# Side-chain substitutions in a minibinder against a bacterial TerZ/CABP1 protein

The target is a putative bacterial stress response protein of the TerZ and CABP1 family, possibly a single domain of it.

Target sequence: MAISLQKGGNVSLTKTDPGLTNATVGLGWDARSTDGAAFDLDASVFLTGDSGKVLSDAHFVFYNQKTSPDGAVVHSGDNLTGEGEGDDESVSIDLPKVTPDVTRIVFAVTIHEAESRNQNFGMVRNAFMRVLNKDTNTEIARFDLSEDYSIETAMVFGEIYRHSGEWKFKAVGQGFAGGLAALAKDYGVNLG

Its site is built mostly from loops and mixes hydrophobic, polar and acidic side chains. The binder, a helical protein of 89 residues, meets it chiefly through its third helix.

Starting binder sequence: HVNMKELSEEEKEEIRQKIRAMTKEIFKDYESTSKEEAFRLLNIKVKNLARENGFSDDRKDAIIIILSIGLNQGSTEEEVYKKLERLVQ

A model of the two together, with the target as the first chain:
Amino acid sequence: MAISLQKGGNVSLTKTDPGLTNATVGLGWDARSTDGAAFDLDASVFLTGDSGKVLSDAHFVFYNQKTSPDGAVVHSGDNLTGEGEGDDESVSIDLPKVTPDVTRIVFAVTIHEAESRNQNFGMVRNAFMRVLNKDTNTEIARFDLSEDYSIETAMVFGEIYRHSGEWKFKAVGQGFAGGLAALAKDYGVNLG
Amino acid sequence: HVNMKELSEEEKEEIRQKIRAMTKEIFKDYESTSKEEAFRLLNIKVKNLARENGFSDDRKDAIIIILSIGLNQGSTEEEVYKKLERLVQ
């Protein structure tokens, strides 16, 4: 039975599913708002150490840099399923393969062309992040975003992180100003 | 702002050629100036391209990210342009 988290909550993935090695992180949302405008969300992953900064620019995984340097974290790419049921974006993680210096795996989402479409996360409905065991196709944990978000256009959904020899999932649900470039810079991506 | 999905293939190709020309200039700047100056010029050129072609801030940011990471990782001009090209689908 999957564990549903509230904002700020966490769960041990390792204790909940002791056999977990291959995880899929799924992100989903409603493709349309009530006014008919479509939402197009892009997933990004920041692979950080204890400092909270990416280990290198290559540890920023997104649609144009799909695989982490150790090969452990892989973005689903351009094959989006923004309509219907299931995940609209997914990220695969081979947890044993994650290099030890990566202690946090941060999952962020941005609204593509939000300004030109006059969109923000306050308008997004039924958004969620979930963690599945890829080998058994079972949902371990999920976080459903509330509808009470700010006018911001970028958000950190959650983190998968090392703690006391375990992998844990934390529900974050925190919005950010300035879009993907500002968020990436905050996580230490060198943008000049 | 311009909706790329509504452009003709001819209009998209014009944008691709502008992006390609800008990419070449940025790689030349990177080889011929300090890194600090090259990144300053990169930001100016991308901002100008975005303004002149009606790009959203989102598309401008994507171009900056792809160019910046590519230069810092030692990617080739061709590798970076291939990634930028996908923004005009």

All structures here are computer models, and all effects on binding are predicted from them rather than measured. Each design modifies the running best, initially the starting binder, and every substitution is in the binder.

## Asn43Met/Ile66Thr/Arg86Tyr

Asn43 grazes the target's Leu191, Ile66 rests against its Asn64, and Arg86 lies near its like-charged Lys66. Following these substitutions, the target is predicted to be bound about as well as by the running best, which is kept. No reliable pose emerges, so the individual changes cannot be interpreted.

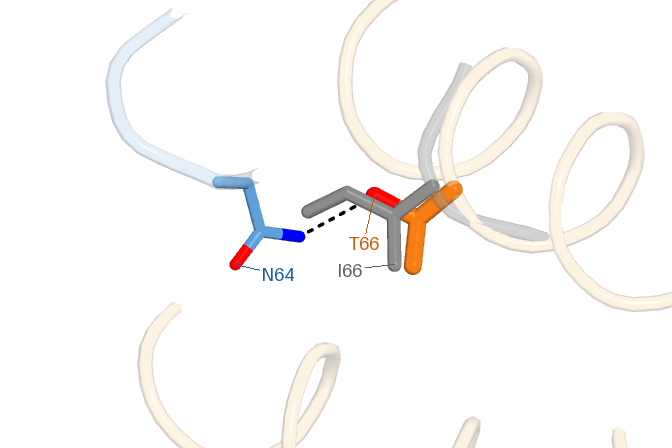
Ile66Thr beside the target's Asn64, with the old side chain gray, the new one orange and target residues blue. Each close-up shows one of several predicted models, with close polar atoms joined by dashes; a bond that most other predictions lack is treated as absent in the text.

## Arg86Phe

This design changes only Arg86, the neighbor of the target's Lys66. The computed effect on binding is neutral, and arginine stays. Phenylalanine merely brushes the target's Tyr63 and Asn64, suggesting that neither the ring nor the removal of charge matters much.

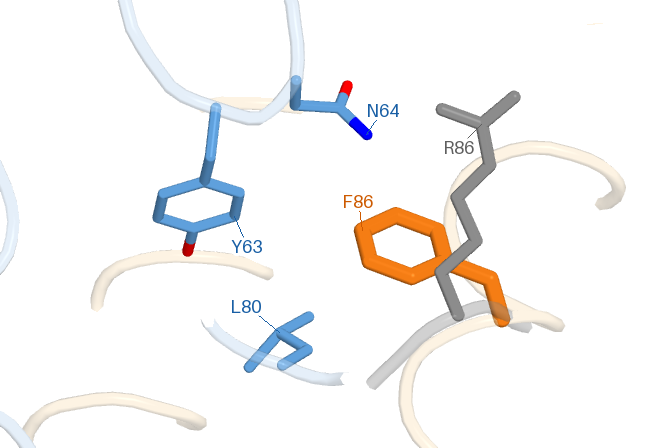
Arg86Phe with the target's Tyr63, Asn64 and Leu80.

## Gln73Leu

Gln73, in the third helix, makes only glancing contact with the target's Asp57, Ala58 and Gln65. The prediction is that leucine strengthens binding greatly, and this design becomes the running best.

Leu73 settles against the target's Asp57 and Ala58, probably offering the alanine methyl a better nonpolar partner than an amide can. Contacts also shift farther along the helix. The binder's Ser56 gains a hydrogen bond to the target's Glu113, while the binder's Asp58 exchanges its bond to His112 for one to the Ala114 backbone, and its acidic neighbor Asp42 for Glu113.

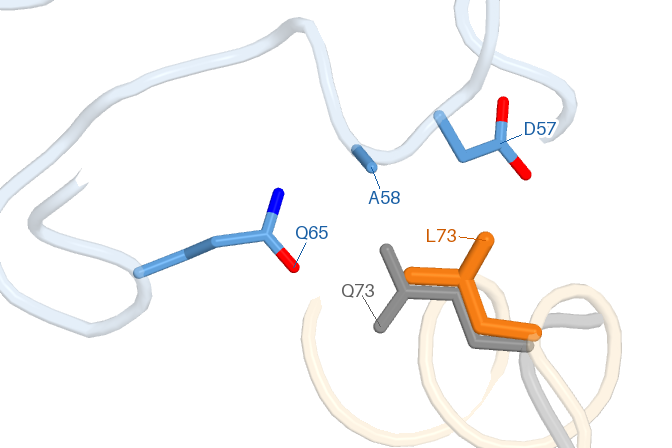
Gln73Leu with the target's Asp57, Ala58 and Gln65.

## Asp58Ser

The binder's Asp58 hydrogen-bonds to the target backbone at Glu113 and Ala114, despite lying near the Glu113 carboxylate. For the serine variant, predicted affinity falls relative to the running best, so it is dropped. Ser58 only skims the target's His112, and Leu73 loses its packing against the target's Asp57. In this setting, the backbone bonds seem worth more than relief from charge repulsion.

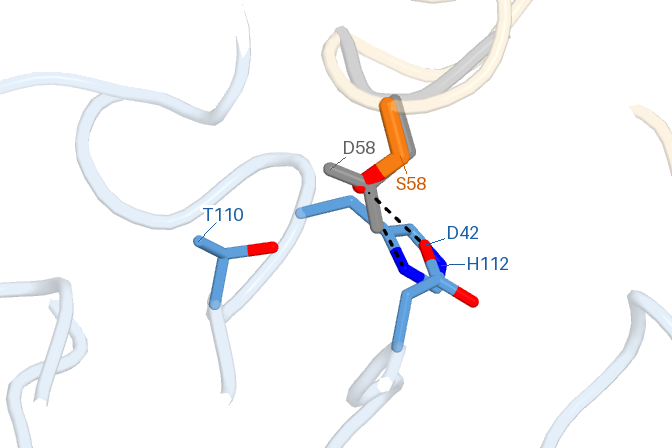
Asp58Ser, with the old binder laid onto the new pose, near the target's Asp42, Thr110 and His112.

## Ile65Met

Ile65 sits in the third helix against the target's Phe62, Leu180, Ala181 and Leu191. With methionine, modelled affinity is sharply diminished, and isoleucine stays. The variant has no dependable pose, but this hydrophobic patch may need a compact, branched side chain rather than a long, flexible one.

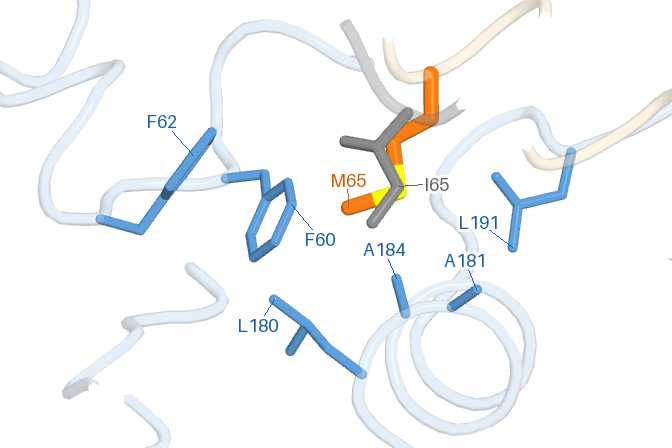
Ile65Met among the target's Phe60, Phe62, Leu180, Ala181, Ala184 and Leu191.

## Asp61Trp/Asn72Ser/Arg86Ile

Asp61 leans on the target's Ala181, Asn72 hydrogen-bonds to its Asp57 and Asn190 backbone, and Arg86 now has no stable partner. Following these substitutions, the target is expected to be bound far worse, and the design is set aside. No convincing pose is found. Tryptophan could crowd the interface and serine could be too short for asparagine's bonds, but neither effect is isolated.

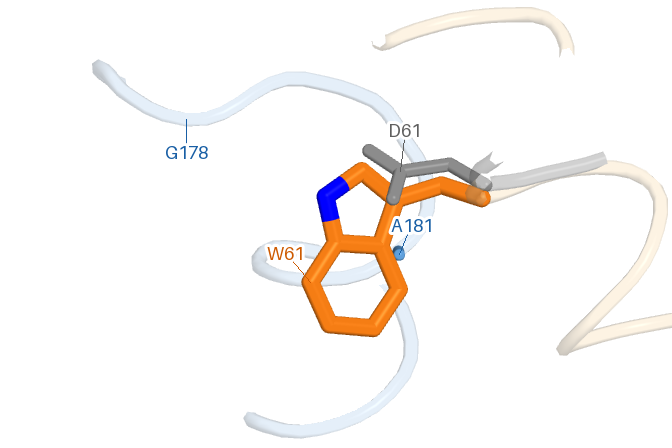
Asp61Trp, with the variant laid onto the earlier design's pose, near the target's Gly178 and Ala181.

## Asp58Tyr

Here tyrosine replaces the aspartate that bonds to the target backbone at Glu113 and Ala114. The computed effect is unfavorable for binding, and the running best stands. Tyr58 hydrogen-bonds to the target's Asp42 and lies against His112, while the binder's Asp61 gains a bond to the target's Ala181 backbone. As with serine, the original backbone bonds disappear, and the new contacts apparently fail to compensate.

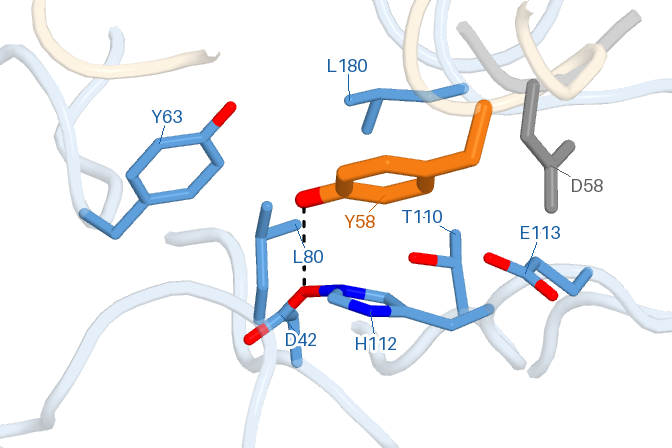
Asp58Tyr with the target's Asp42, His112, Glu113 and surrounding residues.

## Phe39Trp

Phe39, in the second helix, covers the target's terminal Gly192. Tryptophan is predicted to leave binding essentially unchanged and is not adopted. It covers the same glycine, so the larger ring seems to find nothing further to engage.

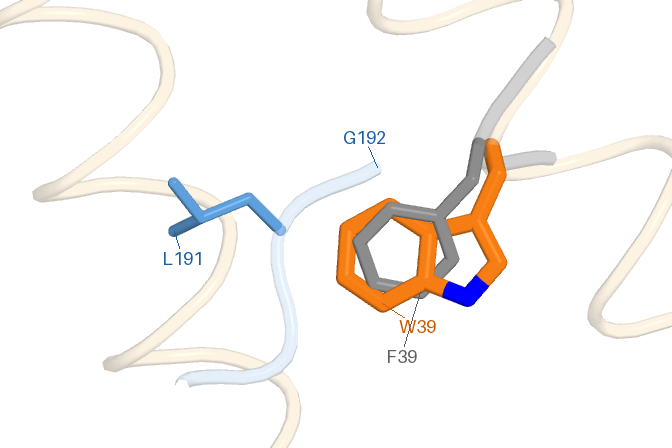
Phe39Trp beside the target's Leu191 and Gly192.

## His1Gln/Asp57Arg/Arg59Lys

The binder's His1 lightly touches the target's Ser116, its Asp57 lies against the like-charged Glu115, and its Arg59 forms a salt bridge with Glu113. For this variant, predicted affinity falls steeply, and none of the changes is kept. Placing arginine near a glutamate looks attractive on charge alone, but without a trustworthy pose the loss cannot be explained or assigned to one substitution.

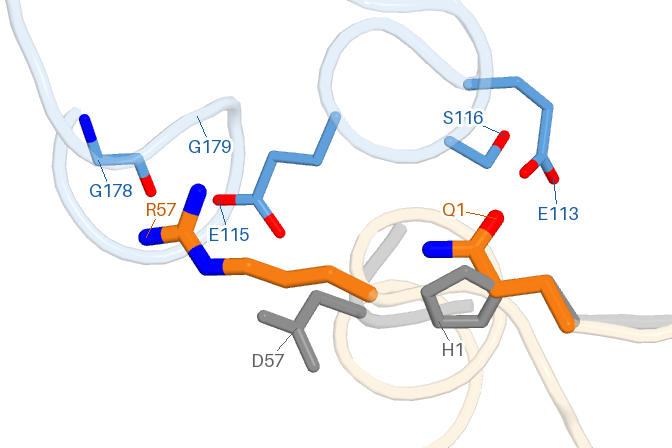
Asp57Arg and His1Gln, with the variant laid onto the earlier design's pose, near the target's Glu113, Glu115 and Ser116.

## Leu87Ser

Leu87, in the fourth helix, has no lasting contact with the target. With serine, modelled affinity is retained, and the running best is unchanged. Ser87 just reaches the target's Asn64 and is probably too short to contribute.

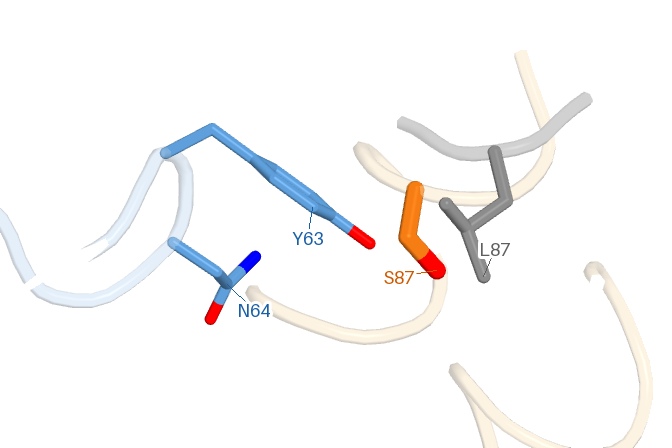
Leu87Ser near the target's Tyr63 and Asn64.

## Asn72Tyr

Asn72 hydrogen-bonds to the target's Asp57 and to the backbone of Asn190, against which it also rests. Following substitution by tyrosine, the target is predicted to be bound far worse, so asparagine stays. No reliable pose remains. A bulky phenol is unlikely to reproduce the way a small amide links these parts of the target.

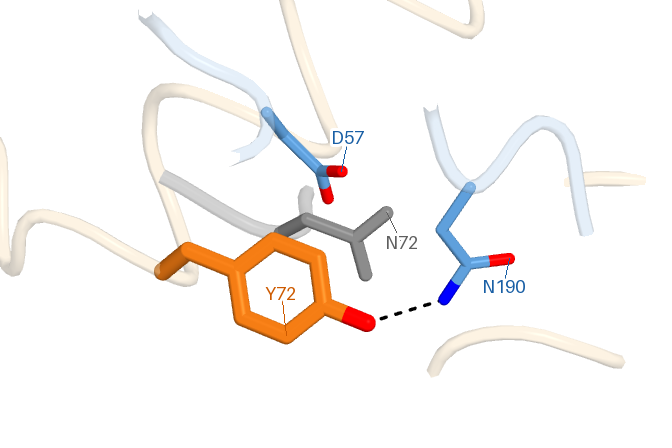
Asn72Tyr with the target's Asp57 and Asn190.

## Ile69Met

Ile69 nestles against the target's Asp57, Phe60, Phe62 and Val189. The computed effect of methionine is unfavorable for binding, and it is not carried forward. Met69 keeps the aspartate and phenylalanine contacts but trades Val189 for the polar Gln65. The binder's Ile65 gains the target's Phe60, while its Ser56 loses the bond to Glu113, suggesting that the longer side chain disturbs the seating of the helix.

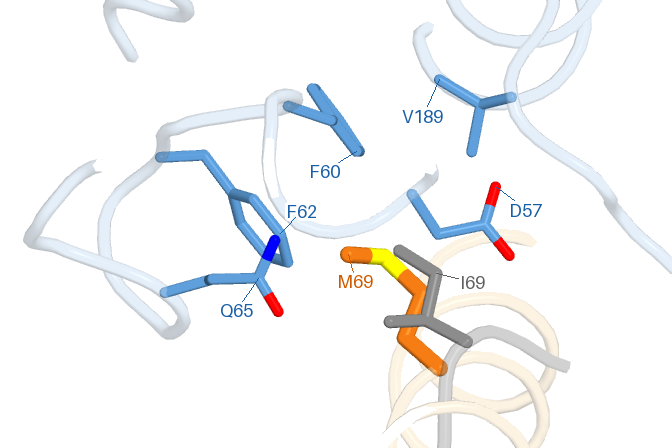
Ile69Met among the target's Asp57, Phe60, Phe62, Gln65 and Val189.

## Leu87Glu

Glutamate now replaces Leu87, which lacks a steady partner on the target. The prediction is that this strengthens binding, and the design becomes the running best. Glu87 hydrogen-bonds to the target's Tyr63. Since serine made no clear difference, the gain probably comes from a longer side chain with an acceptor at its tip, rather than from removing leucine.

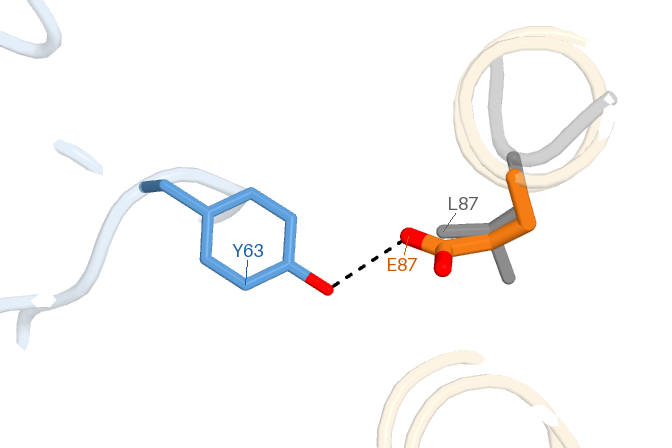
Leu87Glu beside the target's Tyr63.

## Phe39His/Asp58Ser/Ile66His

Phe39 covers the target's Gly192, Asp58 bonds to its backbone at Glu113 and Ala114, and Ile66 rests on its Asn64. For this variant, predicted affinity falls sharply, and the running best is kept. The models settle on no clear pose, leaving the cause unresolved, although Asp58Ser was already unfavorable alone.

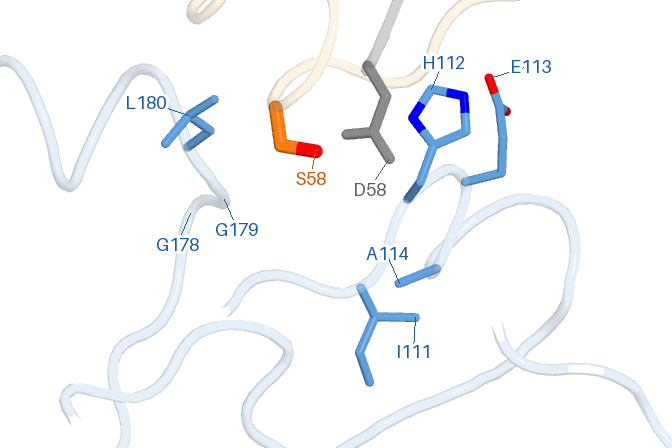
Asp58Ser, with the variant laid onto the earlier design's pose, near the target's His112, Glu113 and Ala114.

## Phe39His/Asp58Ser/Arg59Ile

The same changes at Phe39 and Asp58 are now paired with replacement of Arg59, which by this stage only grazes the target's Glu113. Modelled affinity improves over the running best, and all three substitutions are carried forward.

His39 still covers the target's Gly192. Ser58 lies against His112 and Glu113 and bonds to the Glu113 backbone, while Ile59 makes only faint contact with that residue. The binder's Asn43 also gains a bond to the target's Leu191 backbone. Serine here keeps a backbone bond without the charge repulsion, as it did not alone, so its value appears to depend on context. No single substitution can take the credit. The contrast with the preceding design may reflect keeping Ile66, introducing Ile59, or both.

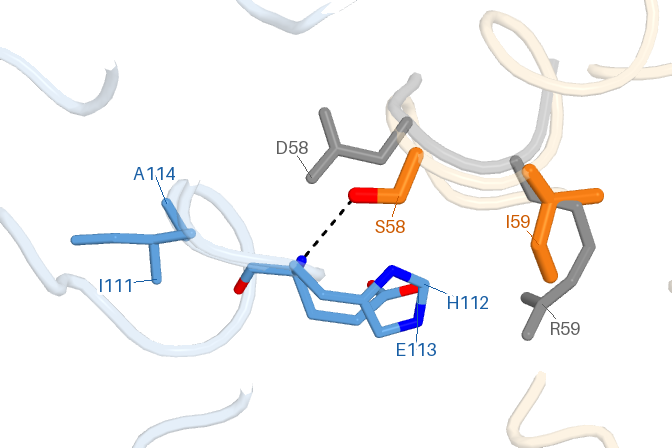
Asp58Ser and Arg59Ile with the target's Ile111, His112, Glu113 and Ala114.

## Leu73His

Leu73 lies against the target's Asp57 and Ala58. Following substitution by histidine, the target is expected to be bound far worse, so leucine stays. His73 keeps the Ala58 contact but loses Asp57, although the binder's Ile65 gains the target's Phe60. Together with the glutamine result, this suggests that the position favors aliphatic packing over polar side chains.

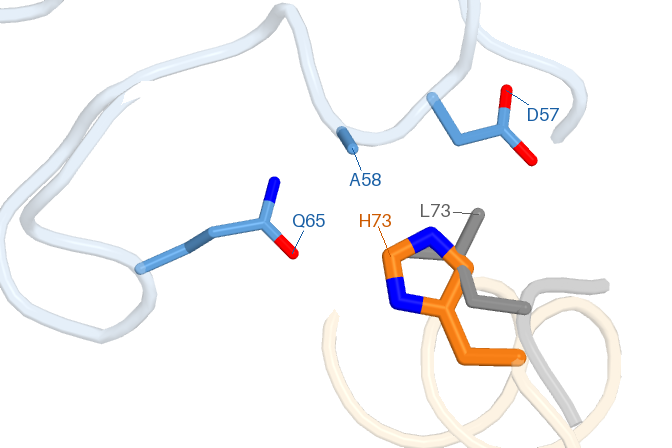
Leu73His with the target's Asp57, Ala58 and Gln65.

## The resulting design

The best design overall carries Phe39His/Asp58Ser/Arg59Ile/Gln73Leu/Leu87Glu. It is predicted to bind far better than the starting binder, with a confidently modelled interface.

Final binder sequence: HVNMKELSEEEKEEIRQKIRAMTKEIFKDYESTSKEEAHRLLNIKVKNLARENGFSDSIKDAIIIILSIGLNLGSTEEEVYKKLEREVQ

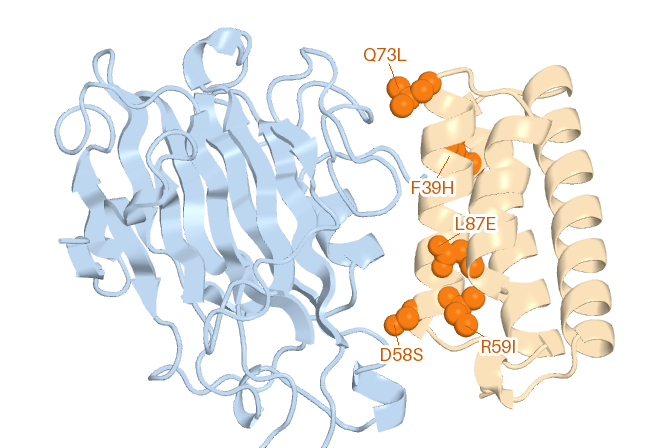
The whole final complex, with the target pale blue, the binder pale orange and side chains that differ from the start as orange spheres.

## What the target wants from a binder

The predictions favor a row of branched aliphatic side chains along the binder's third helix. Ile65 meets the target's Phe62, Leu180, Ala181 and Leu191; Ile69 meets Phe60, Phe62 and Val189; and Leu73 covers Asp57 and Ala58.

Around this core, they favor well-placed hydrogen bonds: binder Asn72 to the target's Asp57 and Asn190 backbone, binder Glu87 to Tyr63, and a small polar residue at binder position 58 to the Glu113 backbone. Serine serves there only in combination with other changes. Ile66 is prudently retained, though never varied alone, while extra aromatic bulk at 39 or 86 brings no predicted gain.

The models argue against methionine at binder positions 65 and 69, tyrosine at 58 and 72, and glutamine or histidine at 73.